The target is an HPt domain-containing protein from Marinobacter, and the sequence here may be just one domain of it. HPt domains generally relay phosphoryl groups in signalling pathways. The site is a mostly helical surface, and the binder is a 126-residue nanobody, numbered sequentially along its chain.

Target sequence: MNDKPHLDEEALAELKDVMEEEFDVLIQTYLADSRSRIESLEQALSENNPDIFAKTAHSFKGSSINIGAPRLGQVCFEAEKLGKAGALEQAPAVLEQIYTEFREVQQRLENFG

Starting nanobody: QVQLVESGGGLVQAGGSLRLSCAASGNIYRILMSGWYRQTPGSQRELVATIVGLSPGLAGNTNYVDSVKGRFTISGDNAKNTVYLQMSSLKPEDTAVYYCNLLGGPEDDGRYYRYWGQGTQVTVSS

Backbone model:
């Protein structure tokens, strides 16, 4: 985690090259989807639903790794583990870490290129 | 090895409908974009429709070339790694080879690749 960048810009530059004009659509889709997943994590926590929390964290981890956000991917993995263990009492702290890292990723994605 | 298996092409009369399917198999993960392109002899390949999405279950952002809006619908089934193109109100000018395209990669490779099907012929007679 400490050795990982917020955004893997080399990987993202390669993706931009392959996607050409569709790259901006990908970025906006990721940002909108990520906001929706954060809302779903909050809802799952408020309903004490660890299965939904874990599944949402799992997909958020996957999309974050795919976009080149390894730190956010790691925090989402920690959230997934809490959901699988049914240990949602620790979830508020991890969710705050997700929020913090997502804002960092968002800023970097919006300034990329 | 990734395989794209296309089906649903053929001959149809103007005004008719066809549904194209494209199923991906093999070591493909992290599908970011799916789409359909078409090409007539002597022309460049034309985008028909795309879905941009980052994970299973995501409602994708769809895009269509103007000439097919309202007549064609792209959809996906991420559980089956399958992309569909529902074509209705077909016109003779829709006659082309239709190619499926996916952007993704193997689970253990951090790179992204474009994969193409072999194409399926759609022929619309007047």

Every structure and every effect on binding described here comes from computation, and none has been measured.

At the start, the nanobody's Leu32 and Met33 in CDR1, Val52 and Leu54 in CDR2, and Leu103 and Tyr112 in CDR3 lie against a patch that includes the target's Leu15, Met19, Leu26 and Tyr30. The nanobody's Ser55, Asn61, Tyr112 and Arg114 supply hydrogen bonds. Substitutions are always in the nanobody, and each design is built on and compared with the best one so far, the baseline.

The first design changes Ser34 to Lys in CDR1. Think of it as a predicted upgrade to binding. Neither side chain holds a steady contact with the target, but the nanobody's Arg114 gains a hydrogen bond to the backbone of target Met19. Any benefit is therefore probably indirect, perhaps through how the loops settle. Lys34 joins the baseline.

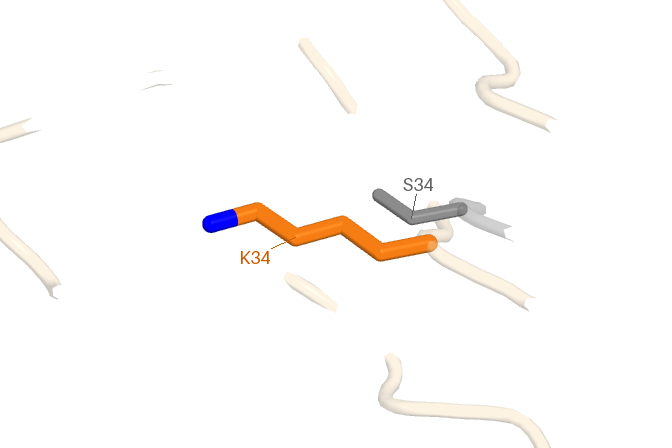
Ser34 to Lys, with the old side chain gray and the new one orange; target residues, blue in these close-ups, are too distant to appear here. Each close-up shows one of several predicted models, with close polar atoms joined by dashes; a bond that most other predictions lack is treated as absent in the text.

Next come Tyr112 to Asn and Tyr113 to Val, both in CDR3. The computed verdict is reduced binding. Tyr112 rests on target Leu15 and hydrogen-bonds to the backbone of Asn66, while Tyr113 only grazes Val18. The variant cannot be placed reliably, so its contacts are unknown. Asn plausibly lacks the reach and nonpolar surface of the ring, though the two substitutions cannot be separated.

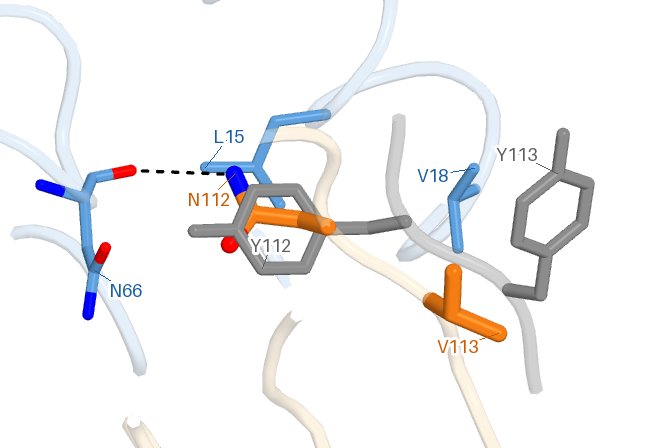
Tyr112 to Asn and Tyr113 to Val, with target Leu15, Val18 and Asn66.

With Leu32 to Met, Met33 to Tyr and Leu54 to Tyr, the modelled interface is plausibly far less stable. In the baseline, Leu32 sits against target Leu15, Leu26 and Asn66, Met33 against Met19, and Leu54 against Leu26, Tyr30 and Ser63. No dependable binding position emerges for the variant. The side chains remain largely hydrophobic, so the trouble may be shape, with bulky rings crowding a surface fitted by aliphatic groups.

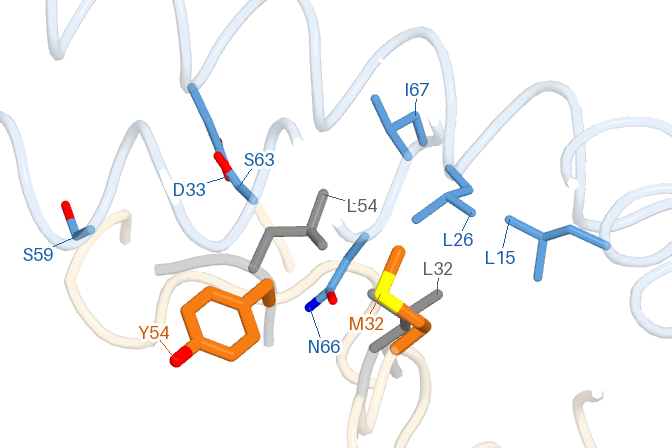
Leu54 to Tyr and Leu32 to Met, near target residues including Leu15, Leu26, Ser63 and Asn66.

Gly105 to Arg, in CDR3, comes out as detrimental to predicted binding. The position makes no lasting target contact either way, and the nanobody's Arg30 even gains a hydrogen bond to target Asn66. The contacts do not explain the loss, although glycine may permit a loop shape that arginine disfavors.

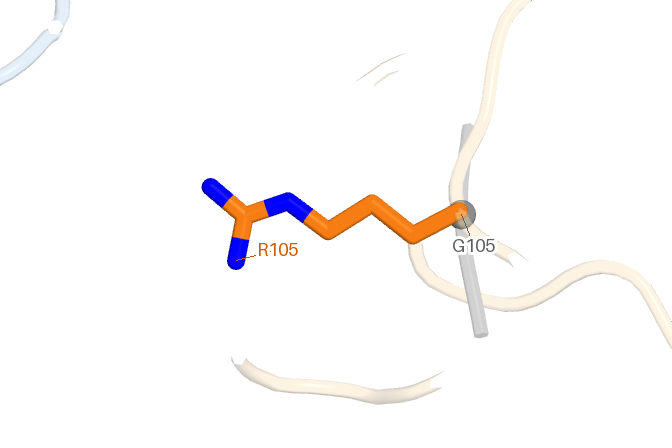
Gly105 to Arg, with no target residue near enough to draw.

The binder with Leu103 to Gly, Tyr112 to Pro and Arg114 to Lys is predicted to underperform the baseline by a wide margin. Leu103 covers target Met19 and Tyr112 covers Leu15, while Arg114 hydrogen-bonds to the backbone of Val18 and Met19 and forms a salt bridge with Glu22. The variant's placement is uncertain. Gly and Pro offer much less packing surface, and Lys keeps the charge but lacks arginine's broad hydrogen-bonding group, so any of them could contribute.

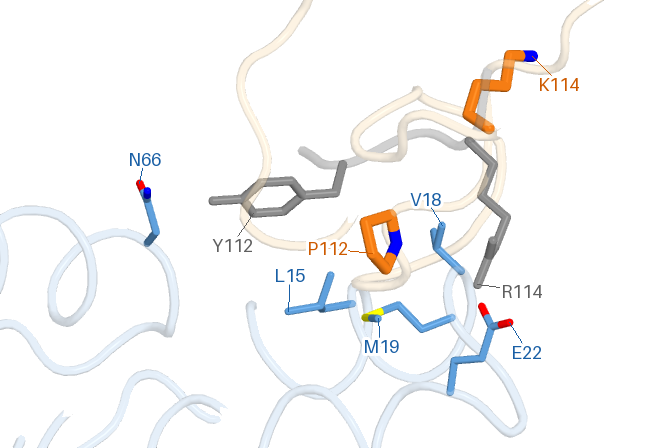
Tyr112 to Pro and Arg114 to Lys, laid onto the earlier pose beside target Leu15, Val18, Met19, Glu22 and Asn66.

Another design combines Val52 to Ile, Leu54 to Ser and Leu103 to Phe. Think of this set as an expected downgrade to binding. Val52 normally meets target Leu26 and Thr29, next to the patch under Leu54, and Leu103 meets Met19. Without a trustworthy pose, I can only suggest that Ser leaves nonpolar surface uncovered or that Phe is too bulky.

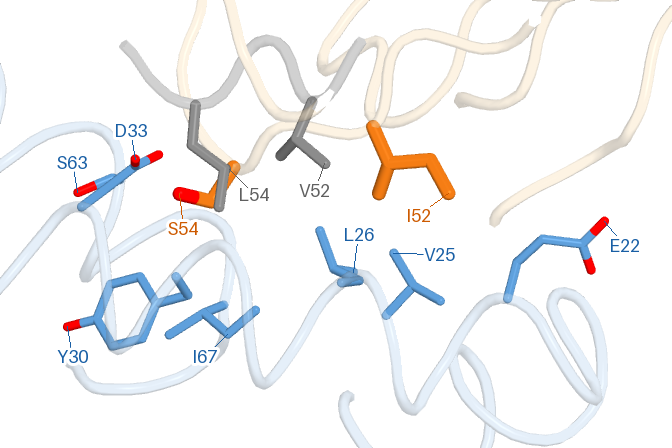
Leu54 to Ser and Val52 to Ile, with target residues including Val25, Leu26, Tyr30 and Ser63.

For Lys34 to Met, Ser55 to Ala and Tyr112 to Trp, the predicted verdict is sharply reduced binding. Met replaces the lysine that helped earlier, Ala removes the hydroxyl available to hydrogen-bond with target Arg37, and Trp changes the ring lying on Leu15. The variant finds no convincing position on the target, and the blame cannot be divided.

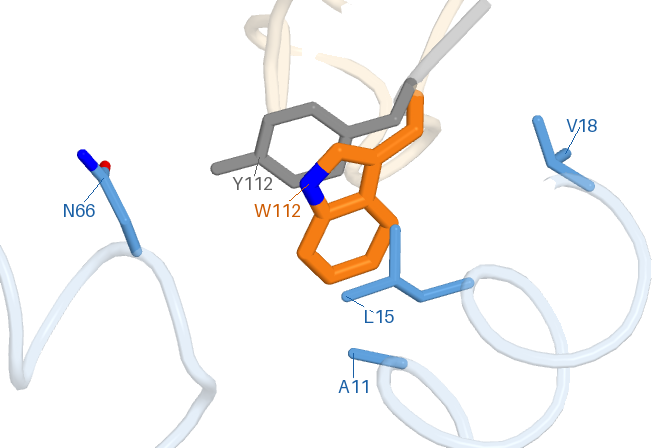
Tyr112 to Trp, laid onto the earlier pose near target Ala11, Leu15, Val18 and Asn66.

After Leu54 to Val, Tyr113 to Lys and Arg114 to Gly, the computed interface is plausibly less stable. Its geometry is unclear, but Val has less reach toward target Leu26 and Tyr30, and Gly cannot reproduce the salt bridge to Glu22. Either seems a likelier cost than losing the faint touch of Tyr113 on Val18.

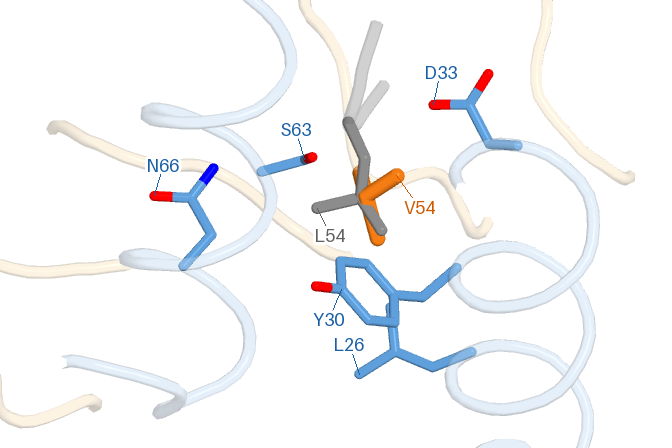
Leu54 to Val, among target Leu26, Tyr30, Asp33, Ser63 and Asn66.

Changing Tyr113 to His and Arg114 to His also registers as detrimental in the prediction, again without a reliable pose. Histidine is shorter than arginine and mostly uncharged at neutral pH. That probably makes it a poor partner for target Glu22 and the backbone of Val18 and Met19, though position 113 may matter too.

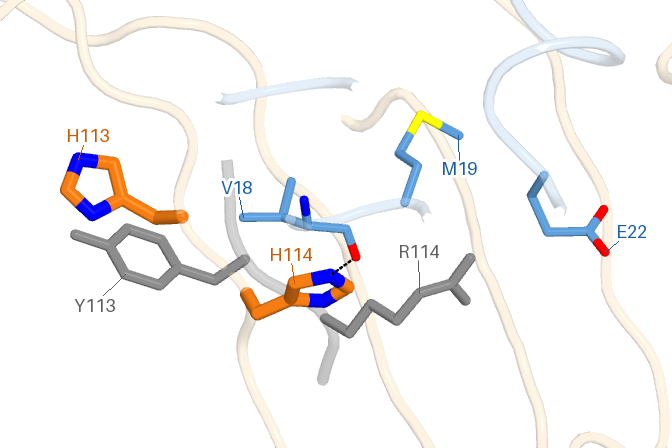
Arg114 to His and Tyr113 to His, beside target Val18, Met19 and Glu22.

The binder with Leu54 to His and Tyr112 to Ser is expected to fall far short of the baseline. Both substitutions put more polar groups where the nanobody covers hydrophobic target residues, Leu26 and Tyr30 on one side and Leu15 on the other. Lost packing is a reasonable guess, but the new arrangement is too uncertain to inspect.

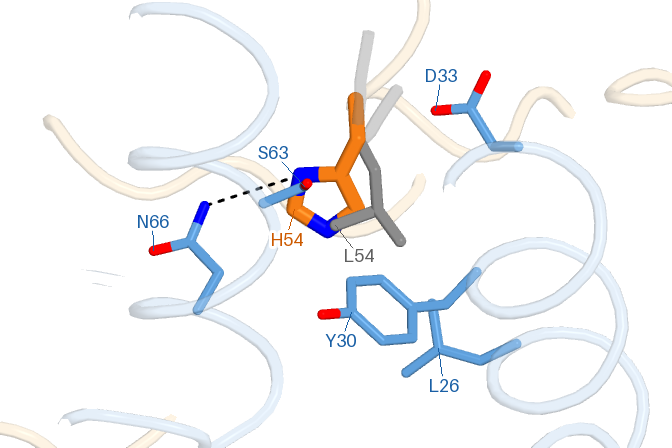
Leu54 to His, with target Leu26, Tyr30, Asp33, Ser63 and Asn66.

Now take Val52 to Ile, Leu58 to Thr and Leu103 to Val. Think of these as a large predicted upgrade to binding. Ile52 lies against target Glu22, Val25 and Leu26, where Val met Leu26 and Thr29. Thr58 settles against Asp33, which Leu only brushed, and Val103 touches Val18 as well as Met19.

Elsewhere, the backbone of the nanobody's Pro56 gains a hydrogen bond to target Arg37, while Leu32 leaves Asn66 and Leu54 leaves Leu26 and Tyr30. Modest changes in size seem to improve the fit, although no single substitution can take the credit. Ile52 also appeared in a losing design, which suggests its companions were the problem there. All three are carried forward.

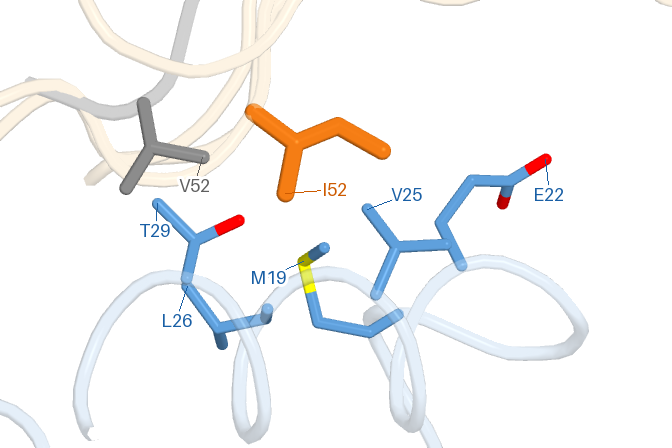
Val52 to Ile, with target Met19, Glu22, Val25, Leu26 and Thr29.

On Arg111 to Gln and Arg114 to Gly, the modelled verdict is reduced binding. Gln111 still touches and hydrogen-bonds to target Glu14, but the salt bridge is gone. Gly114 merely skims Val18, giving up the backbone hydrogen bonds and the salt bridge to Glu22. In CDR2, Leu54 picks up target Leu26, Thr29 and Tyr30, while Pro56 and Thr58 lose their contacts. This acidic edge of the site appears to favor positive partners.

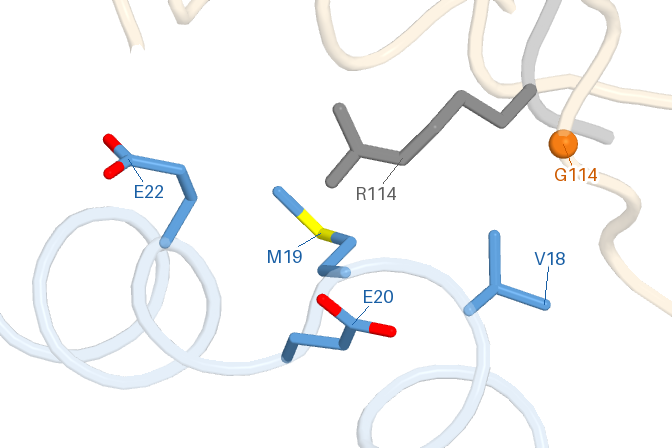
Arg114 to Gly, next to target Val18, Met19, Glu20 and Glu22.

The predicted interface after Ile52 to Phe, Thr58 to Val and Tyr112 to Ala is plausibly much less stable. Phe52 still finds target Val25 and Leu26, trading Glu22 for Thr29. Val58 loses Asp33, and Ala112 hardly reaches Leu15 and Val18 and makes no hydrogen bond to Asn66. The nanobody's Leu32 also slips from Leu26 to Asn66. The missing tyrosine ring is a likely cost, but it is not tested alone.

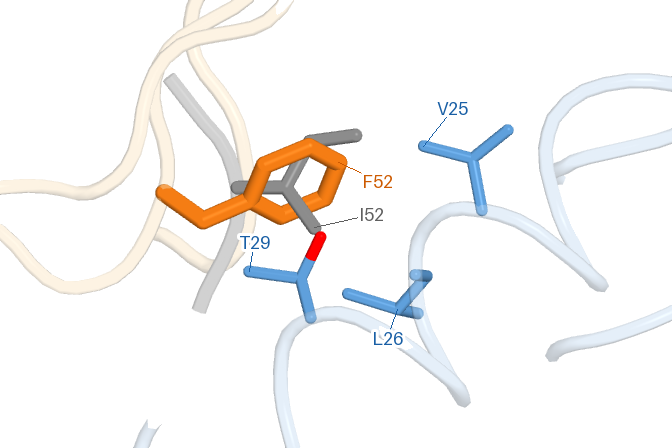
Ile52 to Phe, with the old binder laid onto the new pose beside target Val25, Leu26 and Thr29.

Gly53 to Tyr in CDR2, together with Asp109 to Ser in CDR3, is computed to be beneficial. Gly53 lightly touches target Leu26, Thr29 and Asp33, yet neither new residue holds a steady contact. Instead, the pose shifts. The nanobody's Leu32 moves from target Leu15 to Met19, Ile52 trades Glu22 for Thr29, framework Tyr37 comes against Glu22, and Ser55 loses its hydrogen bond to target Arg37.

Altered loop shape, or less negative charge facing an acidic target, could be responsible, but the contacts do not settle it. Both substitutions enter the baseline.

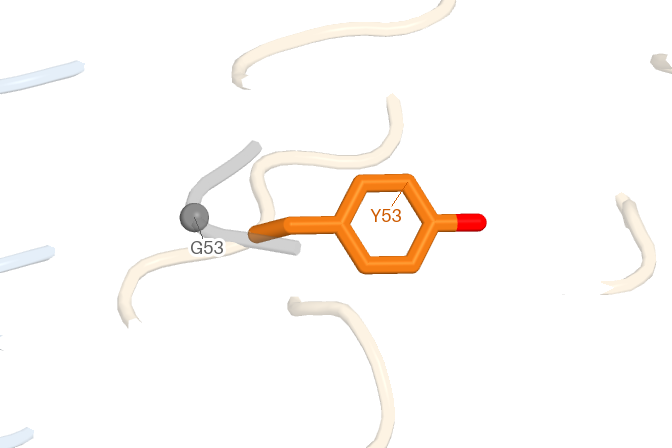
Gly53 to Tyr, with the old binder laid onto the new pose and no target residue close enough to show.

The binder with Tyr29 to Ala, Arg30 to Gln and Tyr112 to Trp roughly matches the baseline in predicted binding. Position 29 stays clear of the target, and Gln30 only brushes Asn66. Trp112 keeps target Leu15 and exchanges Val18 for Asn66, while Leu32 loses Met19. Another large aromatic thus seems tolerable at 112 in this setting. The baseline stays as it is.

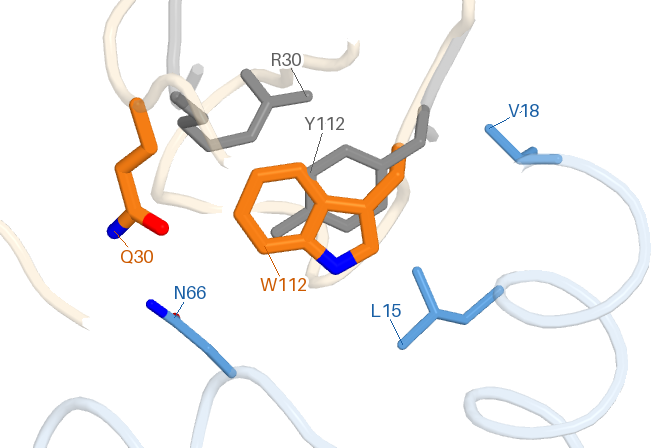
Tyr112 to Trp and Arg30 to Gln, with target Leu15, Val18 and Asn66.

Then there is Leu32 to Ala on its own. Think of it as a predicted downgrade to binding. Leu32 lies across target Met19 and Leu26, whereas Ala keeps no steady contact. A new hydrogen bond from the nanobody's Ser55 to the backbone of target Ser63 evidently fails to compensate, which points to a need for hydrophobic reach at 32.

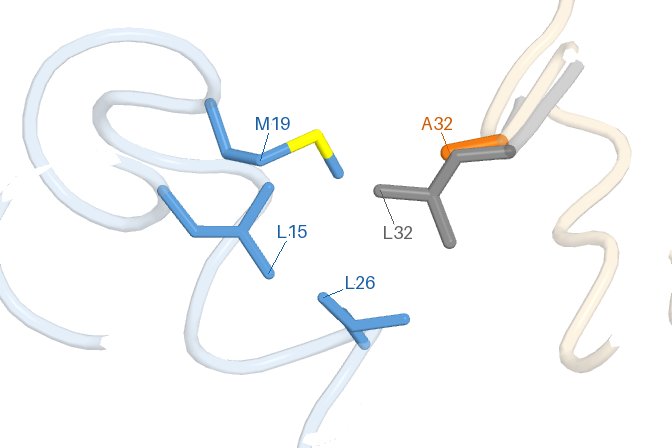
Leu32 to Ala, near target Leu15, Met19 and Leu26.

The best design overall carries Ser34 to Lys, Val52 to Ile, Gly53 to Tyr, Leu58 to Thr, Leu103 to Val and Asp109 to Ser. It is predicted to bind far better than the starting nanobody, with a confidently modelled interface.

Final nanobody: QVQLVESGGGLVQAGGSLRLSCAASGNIYRILMKGWYRQTPGSQRELVATIIYLSPGTAGNTNYVDSVKGRFTISGDNAKNTVYLQMSSLKPEDTAVYYCNLVGGPEDSGRYYRYWGQGTQVTVSS

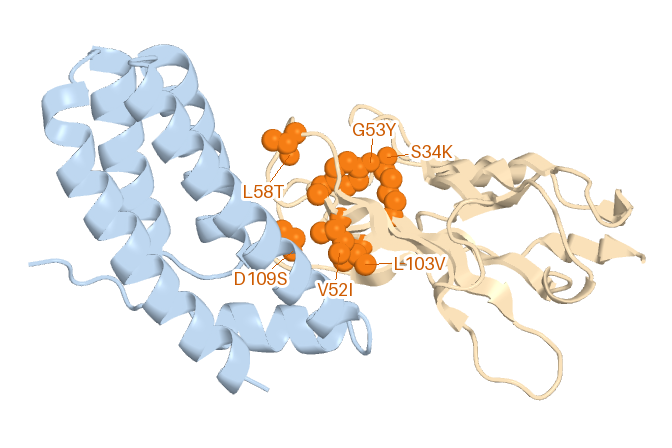
The whole final complex, with the target pale blue, the binder pale orange and the side chains that differ from the start as orange spheres.

Against this target, the predictions favor a center of medium-sized hydrophobic side chains. The nanobody's Leu32, Met33, Ile52 and Val103 together cover target Val18, Met19, Val25 and Leu26, and Leu54 lies against Thr29, Tyr30 and Asp33. Position 112 appears to need a large aromatic over target Leu15. At the acidic edge, the predictions favor Arg111 facing Glu14 and Arg114 facing Glu22 and the nearby backbone, with framework Tyr37 also hydrogen-bonding to Glu22.

They argue against trimming Leu32, replacing Leu54 or Arg114, or putting a small residue at 112. Only the Leu32 warning rests on a lone substitution, so hold the others more loosely. Positions without target contacts deserve attention too, since the predictions favor Lys over Ser at 34 and Gly over Arg at 105.